# Fitting an antibody to holo-[acyl-carrier-protein] synthase

A phenylalanine on a helix of holo-[acyl-carrier-protein] synthase lies within reach of both chains of a designed antibody Fv. Around it are more aromatic rings and several arginines, making a site that is part oily and part charged. All structures and outcomes here are computed predictions rather than measurements, and real binding may differ.

Target: MIYGTGVDLTTISRIRRAHERFGERFARRFLHAEEWLQYTRHNRPERFLAKRFAVKEAAVKALGTGERQGVLLSDFYVIHDALGRPELHADGEAACLCRRHGIDALHVSLSDEGDTVAAFVILECR

Starting design: VH: QVQLQESGPGLVKPSETLSLTCTVSGFSVRNTFLHWVRQAPGKGLEWLGVIFSNVFEEYNTPFTSRLTISVDTSKNQFSLKLSSVTAADTAVYYCARDFDGYLDHWGQGTLVTVSS VL: EIVLTQSPDFQSVTPKEKVTITCRASQSVSSKLHWYQQKPDQSPKLLIKHASTLESGIPSRFSGSGSGTDFTLTINSLEAEDAATYYCQQSYSAKSTFGQGTKLEIK

Predicted complex (target, then binder):
Amino acid sequence: MIYGTGVDLTTISRIRRAHERFGERFARRFLHAEEWLQYTRHNRPERFLAKRFAVKEAAVKALGTGERQGVLLSDFYVIHDALGRPELHADGEAACLCRRHGIDALHVSLSDEGDTVAAFVILECR
Amino acid sequence: QVQLQESGPGLVKPSETLSLTCTVSGFSVRNTFLHWVRQAPGKGLEWLGVIFSNVFEEYNTPFTSRLTISVDTSKNQFSLKLSSVTAADTAVYYCARDFDGYLDHWGQGTLVTVSS
Amino acid sequence: EIVLTQSPDFQSVTPKEKVTITCRASQSVSSKLHWYQQKPDQSPKLLIKHASTLESGIPSRFSGSGSGTDFTLTINSLEAEDAATYYCQQSYSAKSTFGQGTKLEIK
Repeated sequence: MIYGTGVDLTTISRIRRAHERFGERFARRFLHAEEWLQYTRHNRPERFLAKRFAVKEAAVKALGTGERQGVLLSDFYVIHDALGRPELHADGEAACLCRRHGIDALHVSLSDEGDTVAAFVILECR
Repeated sequence: QVQLQESGPGLVKPSETLSLTCTVSGFSVRNTFLHWVRQAPGKGLEWLGVIFSNVFEEYNTPFTSRLTISVDTSKNQFSLKLSSVTAADTAVYYCARDFDGYLDHWGQGTLVTVSS
Repeated sequence: EIVLTQSPDFQSVTPKEKVTITCRASQSVSSKLHWYQQKPDQSPKLLIKHASTLESGIPSRFSGSGSGTDFTLTINSLEAEDAATYYCQQSYSAKSTFGQGTKLEIK
């Protein structure tokens, strides 16, 4: 059963400008601790941040919650499996809501073209 | 075409919370830096804070304990809440759009009076 | 906190004269300094962005110069409609600040 879906379009150059103006304080507001080393070692940090921002916005939309339920963008994170495929995970309040609603699978897809990142998230429940 | 409009109560009692909403048109509040600025009667402009998509906010230092700025993307609005107000918080409150550090569009401003 | 100090606080001027307003920053703000005009009972209006770039629709008698800590707004051949209060603003810091304002009146 699909619990929810979310899509987000993020502009890389707007993320780049925000990162240039506010530095690591900007990134720290939405990155999870699992993502921090990837961010600090990335050759193209503006593209990395834009992709993570888009995924997390899409995930929040798929969950159907606002900040009133305490869900943060930093509650979500992306890691890669042995084949290099992205896996979306939830922590903190986002994980609590997933458990309450019986959400047991999180699916993510990303694409980028030019200055735009598209992220799509599907949340499944039994 | 780009427009910002402040709204909220014009009179607030001391110790209560001042709450204002800025409604925008011609652009999305998503992924846009948005500011609140105020001006006490006969005084200069005072920067209050900035927000970007409920992800990043920065407040003027005297206000960090009392001020909250937030974005509601579904309504294309962003808001200000200032707690524990006094007569010193009587001012015209402006919302403004930040393009590249400069505030290129401003609301009309709304006067908020703090009085018993 | 980056403090912006404008000079003068107030100036009474004759039409068609040249007017110079200065803004000094307590530390370098590079070129991230912007100028606004505010007429009585109106919202501020952007005049100059990034120290010297004229905003679209602003008359060419307005110009800006400077970088680092010292900035100047110039009005060549003042017109009666230029009676207003002028503010500088820095965006170098995440915590933006305004100067205290310079009020221009027509004699």

Numbering is sequential along each chain. Each mutant is built from, and compared with, the best design so far, called the working design.

## The CDR-H2 tip and the CDR-H3 salt bridge

Heavy-chain Ser53 grazes target Phe53 and Glu57, while heavy-chain Val55 rests against target Phe30, Phe53 and Leu73 and hydrogen-bonds through its backbone to Arg29. Does Ser53Tyr/Val55Gln enhance predicted affinity?

Result: No, it is greatly diminished, and no reliable pose emerges. Crowding or added polarity could be responsible, but the two mutations cannot be separated.

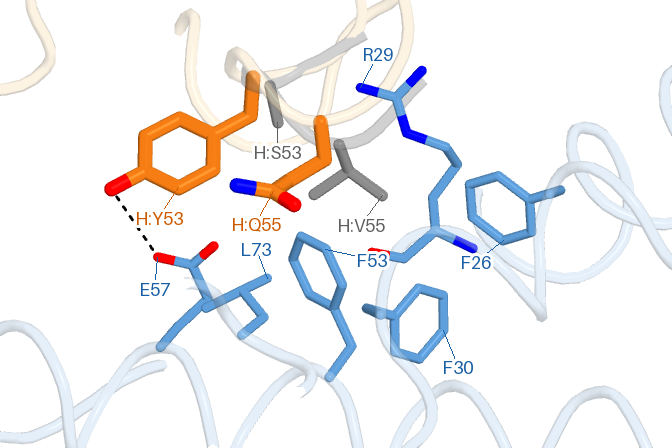
Heavy-chain Ser53Tyr/Val55Gln, with old side chains in gray, new ones in orange, and target residues including Phe30, Phe53 and Leu73 in blue. In every panel, a dashed line is a polar contact in that particular model; the discussion ignores those that don't recur across predictions.

Heavy-chain Phe56 lies against target Phe22, Arg25 and Phe26. Should Phe56Ile be a priority to make?

Result: No, predicted binding falls. The mutant cannot be placed with confidence, perhaps because the starting design relies on the ring's broad surface.

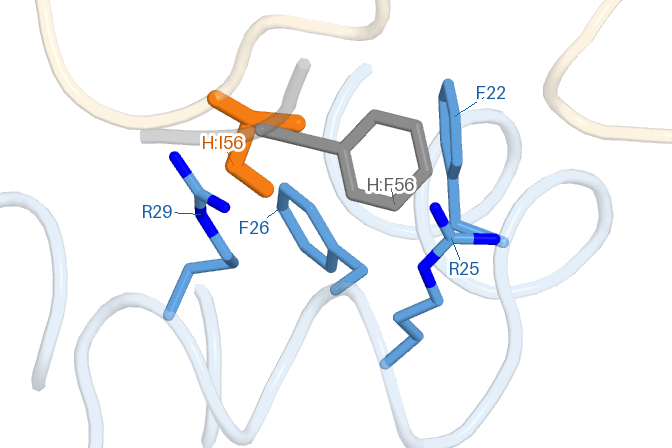
Heavy-chain Phe56Ile beside target Phe22, Arg25, Phe26 and Arg29.

Heavy-chain Asp98 forms a salt bridge with target Arg21. Is Asp98Leu a gain or a loss?

Result: Seemingly a large loss in predicted binding, with no dependable pose. Leucine is similar in size but has no charge to offer the arginine.

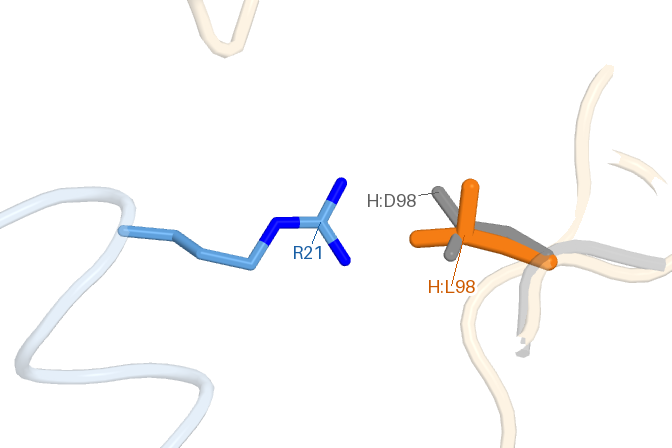
Heavy-chain Asp98Leu near target Arg21, laid onto the working design's pose.

Heavy-chain Val55 and Phe56 together cover target Phe22, Phe26, Phe30 and Phe53. Does Val55Trp/Phe56Glu leave binding increased, decreased or unchanged?

Result: Sharply decreased, by prediction, and the binder's position is uncertain. Tryptophan may be too bulky, glutamate may be costly to bury among rings, or both.

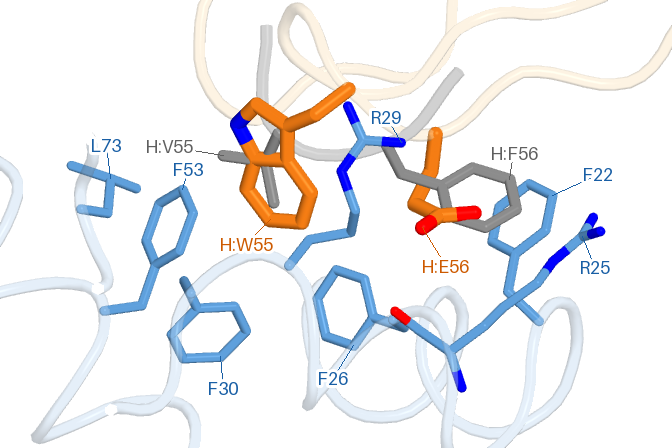
Heavy-chain Val55Trp/Phe56Glu among target Phe22, Phe26, Phe30 and Phe53.

Heavy-chain Phe56Thr puts a small polar residue where the ring meets target Phe22, Arg25 and Phe26. Is it a downgrade?

Result: Yes, a severe predicted downgrade, without a convincing pose. Threonine fares worse than isoleucine, plausibly because it offers even less nonpolar surface.

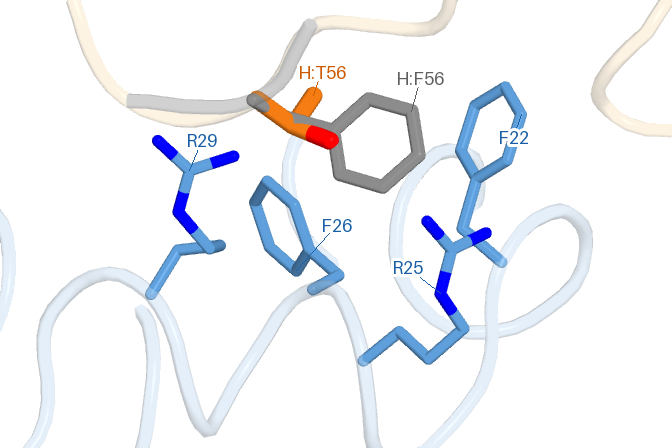
Heavy-chain Phe56Thr laid onto the working design's pose, near target Phe22, Arg25 and Phe26.

Heavy-chain Asp98Asn keeps the shape of the side chain paired with target Arg21 but makes it neutral. Is predicted affinity enhanced?

Result: No, it is greatly diminished, and the complex is again uncertain. So conservative a swap suggests that the charge itself matters.

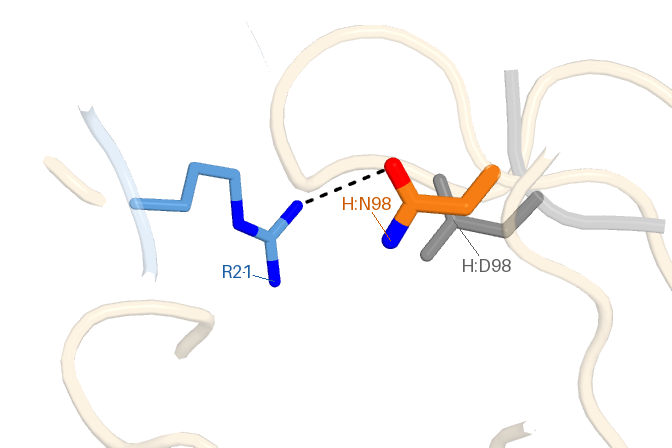
Heavy-chain Asp98Asn beside target Arg21.

## Where CDR-H1 and CDR-H2 meet the target

Heavy-chain Asn31 hydrogen-bonds to target Arg14 through its backbone. Should Asn31Trp be prioritized?

Result: Yes, predicted binding rises, and this becomes the working design. The indole spreads over target Thr10, Arg14, Ile15 and Phe53. That packing may help, though the neighbors also shift: heavy-chain Phe52 leaves target Ile15 and Phe53, and the backbone bond to target Arg29 passes from heavy-chain Val55 to heavy-chain Glu57.

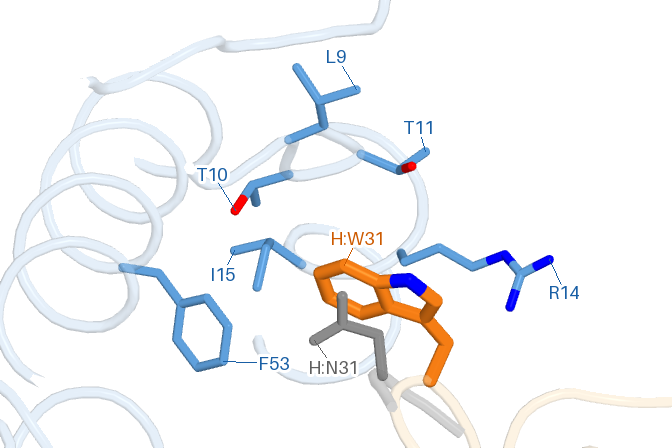
Heavy-chain Asn31Trp with target Thr10, Arg14, Ile15 and Phe53.

Heavy-chain Ser53 now only brushes target Phe53. Is Ser53Met a gain or a loss?

Result: Seemingly neither in the prediction, so serine stays. Methionine settles against target Phe53, but heavy-chain Val55 loses target Leu73, possibly an even trade.

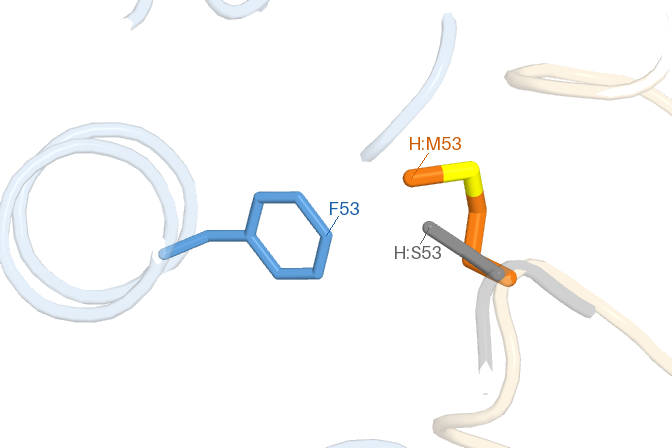
Heavy-chain Ser53Met beside target Phe53.

Heavy-chain Phe52 sits on target Ala18 and Phe26. How should the effect of Phe52Asn be classified?

Result: Predicted binding is strongly decreased, with no trustworthy pose. A short amide is probably a poor cover for this nonpolar patch.

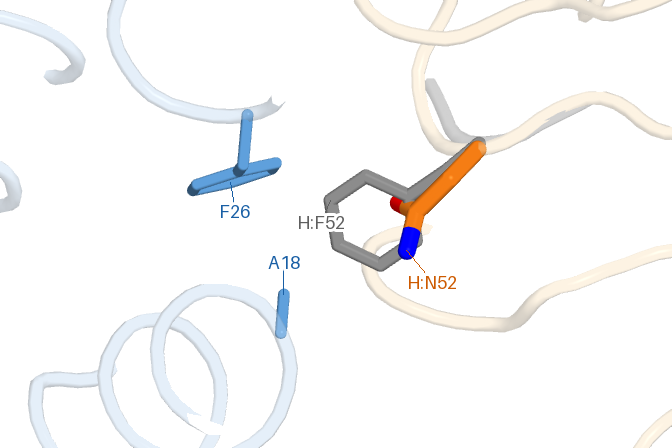
Heavy-chain Phe52Asn with target Ala18 and Phe26.

## Around target Phe22

Heavy-chain Phe56 now touches target Phe22, Arg25, Phe26 and Arg29, while heavy-chain Phe99 hardly reaches target Arg17. Is Phe56Ile/Phe99Asp a downgrade?

Result: No, a predicted upgrade, and both mutations are carried forward. Isoleucine keeps the ring's partners, while aspartate just skims target Arg21. An acid may suit these arginine-rich surroundings. Phe56Ile alone hurt earlier, but that design lacked heavy-chain Trp31, so neither mutation can take sole credit.

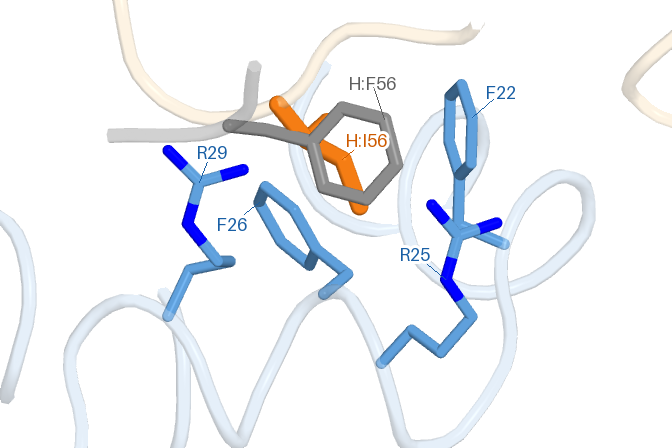
Heavy-chain Phe56Ile against target Phe22, Arg25, Phe26 and Arg29.

Heavy-chain Phe33 now spans target Arg17, Ala18, Arg21 and Phe22. Does Phe33Leu enhance predicted affinity?

Result: Yes, and it joins the working design. Leucine keeps only target Phe22, which heavy-chain Val50 now also reaches, and light-chain Ala94 meets target Arg21. A smaller residue may let its neighbors settle, although heavy-chain Asp100 also nears the like-charged target Glu20.

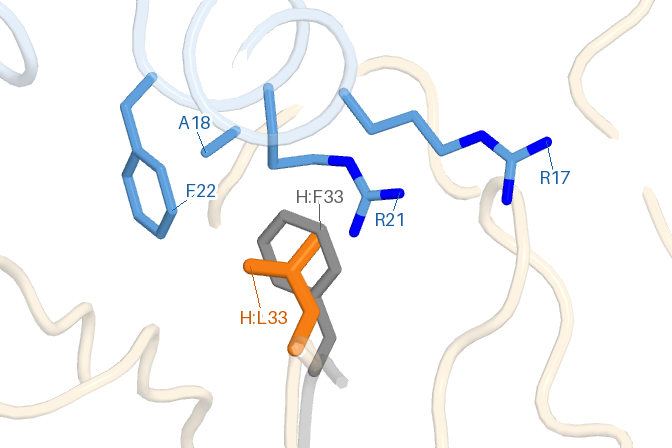
Heavy-chain Phe33Leu with target Arg17, Ala18, Arg21 and Phe22.

Heavy-chain Phe52 contacts target Ile15, Ala18 and Phe26, and heavy-chain Ile56 contacts target Phe22, Arg25, Phe26 and Arg29. Does Phe52Tyr/Ile56Leu deserve priority?

Result: No, predicted binding falls steeply. Tyrosine hydrogen-bonds to the backbone of target Arg14 but loses Ile15, and leucine loses target Arg29. The new bond apparently fails to repay the lost packing.

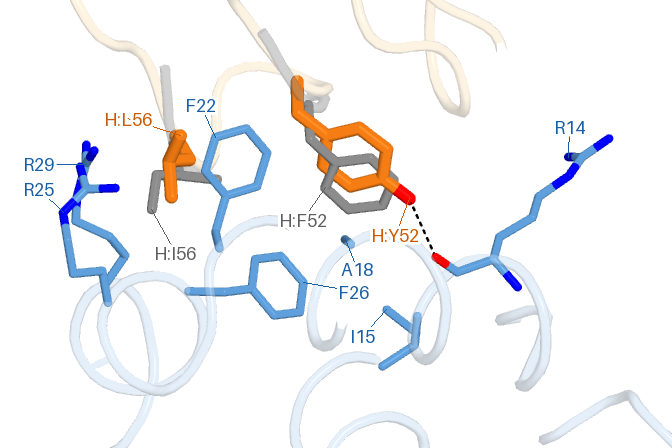
Heavy-chain Phe52Tyr/Ile56Leu with target Arg14, Ile15, Phe26 and Arg29.

## Along the helix from target Arg14 to Arg21

Heavy-chain Asp98 still pairs with target Arg21. Is Asp98Ser a gain or a loss?

Result: Seemingly a large predicted loss. Serine makes no lasting contact, and heavy-chain Asp99 drops its backbone bond to target Arg17 while gaining a salt bridge to target Arg14. As with leucine and asparagine, the missing charge is the likely cause.

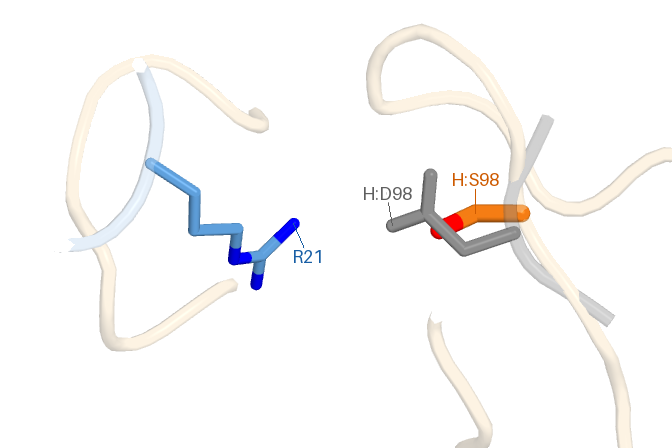
Heavy-chain Asp98Ser beside target Arg21.

Heavy-chain Trp31 lies across target Thr10, Arg14 and Phe53. Does Trp31Asp leave binding increased, decreased or unchanged?

Result: About unchanged, by prediction, so tryptophan stays. Aspartate touches only target Arg14, while heavy-chain Arg30 gains a hydrogen bond to the backbone of target Leu9 and moves clear of the like-charged Lys61. These changes may offset the lost packing, so a large ring seems optional.

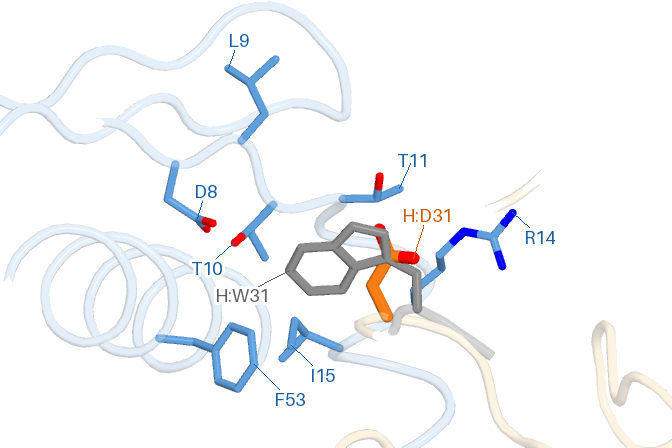
Heavy-chain Trp31Asp with target Leu9, Thr10, Arg14 and Phe53.

Heavy-chain Phe52Tyr, now on its own, adds a hydroxyl to the ring touching target Ile15, Ala18 and Phe26. Is it a downgrade?

Result: Yes, a predicted downgrade. Tyrosine keeps target Ala18 and Phe26 but loses Ile15, suggesting that the hydroxyl fits poorly. The drop is smaller than for Phe52Tyr/Ile56Leu, so leucine probably adds a cost in that pair.

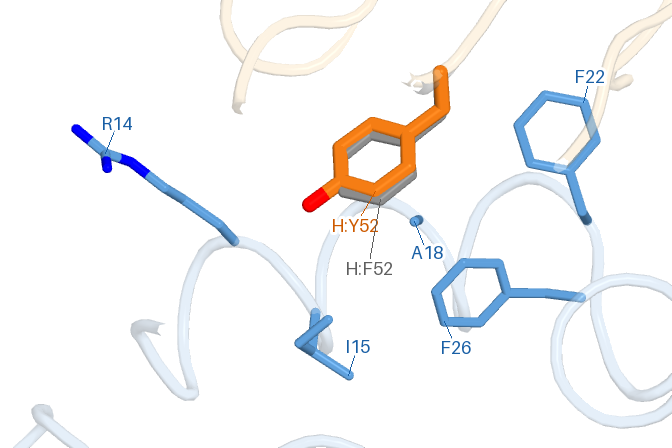
Heavy-chain Phe52Tyr with target Ile15, Ala18 and Phe26.

Heavy-chain Gly101 makes only glancing contact with target Arg21. Does Gly101Trp enhance predicted affinity?

Result: No, it is comparable, and glycine stays. Tryptophan leans on target Glu20 and Arg21, but light-chain Ala94 loses that arginine and heavy-chain Asp99 loses its backbone bond to target Arg17. The changes may cancel.

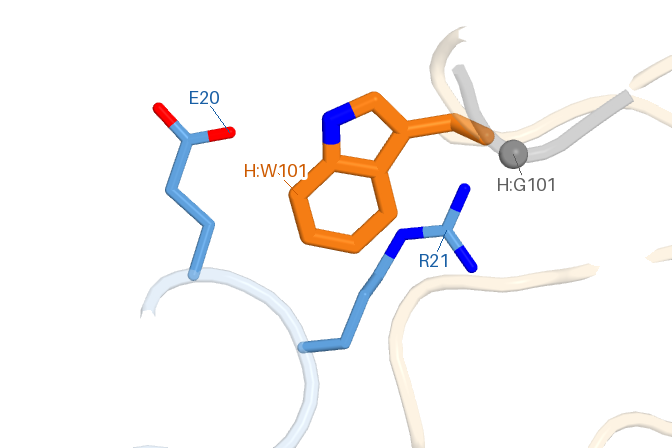
Heavy-chain Gly101Trp beside target Glu20 and Arg21.

Heavy-chain Phe52Trp enlarges the ring facing target Ile15, Ala18 and Phe26. Should it be prioritized?

Result: There is no particular reason to, since predicted binding is about the same, and phenylalanine stays. Tryptophan keeps those partners and adds target Phe53, so the patch seems to accept a larger ring without rewarding it.

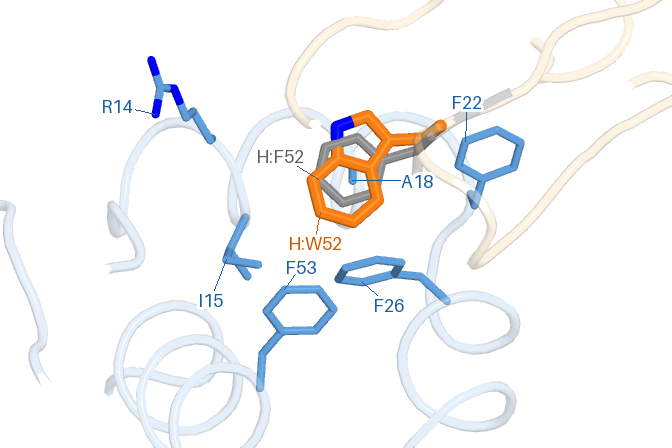
Heavy-chain Phe52Trp with target Ile15, Ala18, Phe26 and Phe53.

## The whole interface

The best design carries heavy-chain Asn31Trp/Phe33Leu/Phe56Ile/Phe99Asp. It has a confidently modelled interface and is predicted to bind far better than the start.

Final design: VH: QVQLQESGPGLVKPSETLSLTCTVSGFSVRWTLLHWVRQAPGKGLEWLGVIFSNVIEEYNTPFTSRLTISVDTSKNQFSLKLSSVTAADTAVYYCARDDDGYLDHWGQGTLVTVSS VL: EIVLTQSPDFQSVTPKEKVTITCRASQSVSSKLHWYQQKPDQSPKLLIKHASTLESGIPSRFSGSGSGTDFTLTINSLEAEDAATYYCQQSYSAKSTFGQGTKLEIK

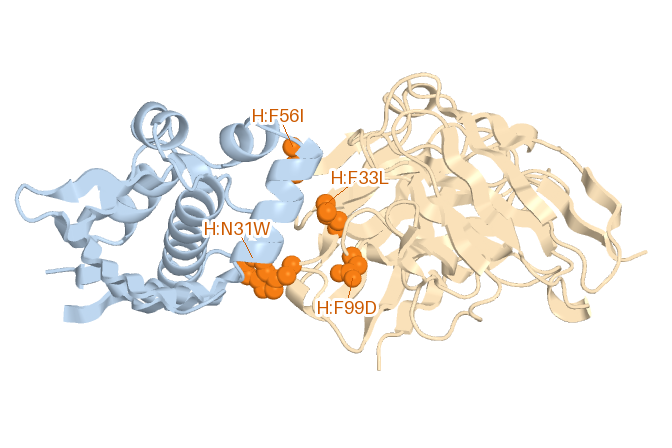
The final complex, with the target in pale blue, the binder in pale orange and side chains that differ from the start as orange spheres.

The predictions favor a nonpolar center bordered by acids. In the center, heavy-chain Leu33, Val50, Phe52, Val55 and Ile56, with light-chain Ala94, cover the target's phenylalanines. Heavy-chain position 52 does best with phenylalanine or tryptophan, and 33 with leucine rather than phenylalanine. Position 56 favors a hydrophobic side chain, though isoleucine succeeds only alongside other mutations. At heavy-chain 31, tryptophan beats asparagine, and aspartate does about as well as tryptophan in the final design.

Around the border, heavy-chain Glu57, Glu58, Asp98 and Asp99 pair with target Arg29, Arg25, Arg21 and Arg17 respectively, while heavy-chain Arg30 bridges target Asp8 and Glu57. The acid at heavy-chain 98 has the strongest support, since every replacement tried is predicted to be far worse.

The predictions argue against neutralizing that acid, placing asparagine or tyrosine at heavy-chain 52, or making heavy-chain 56 polar. Extra bulk at heavy-chain 53 or 101 can add contact, but brings no expected gain in binding.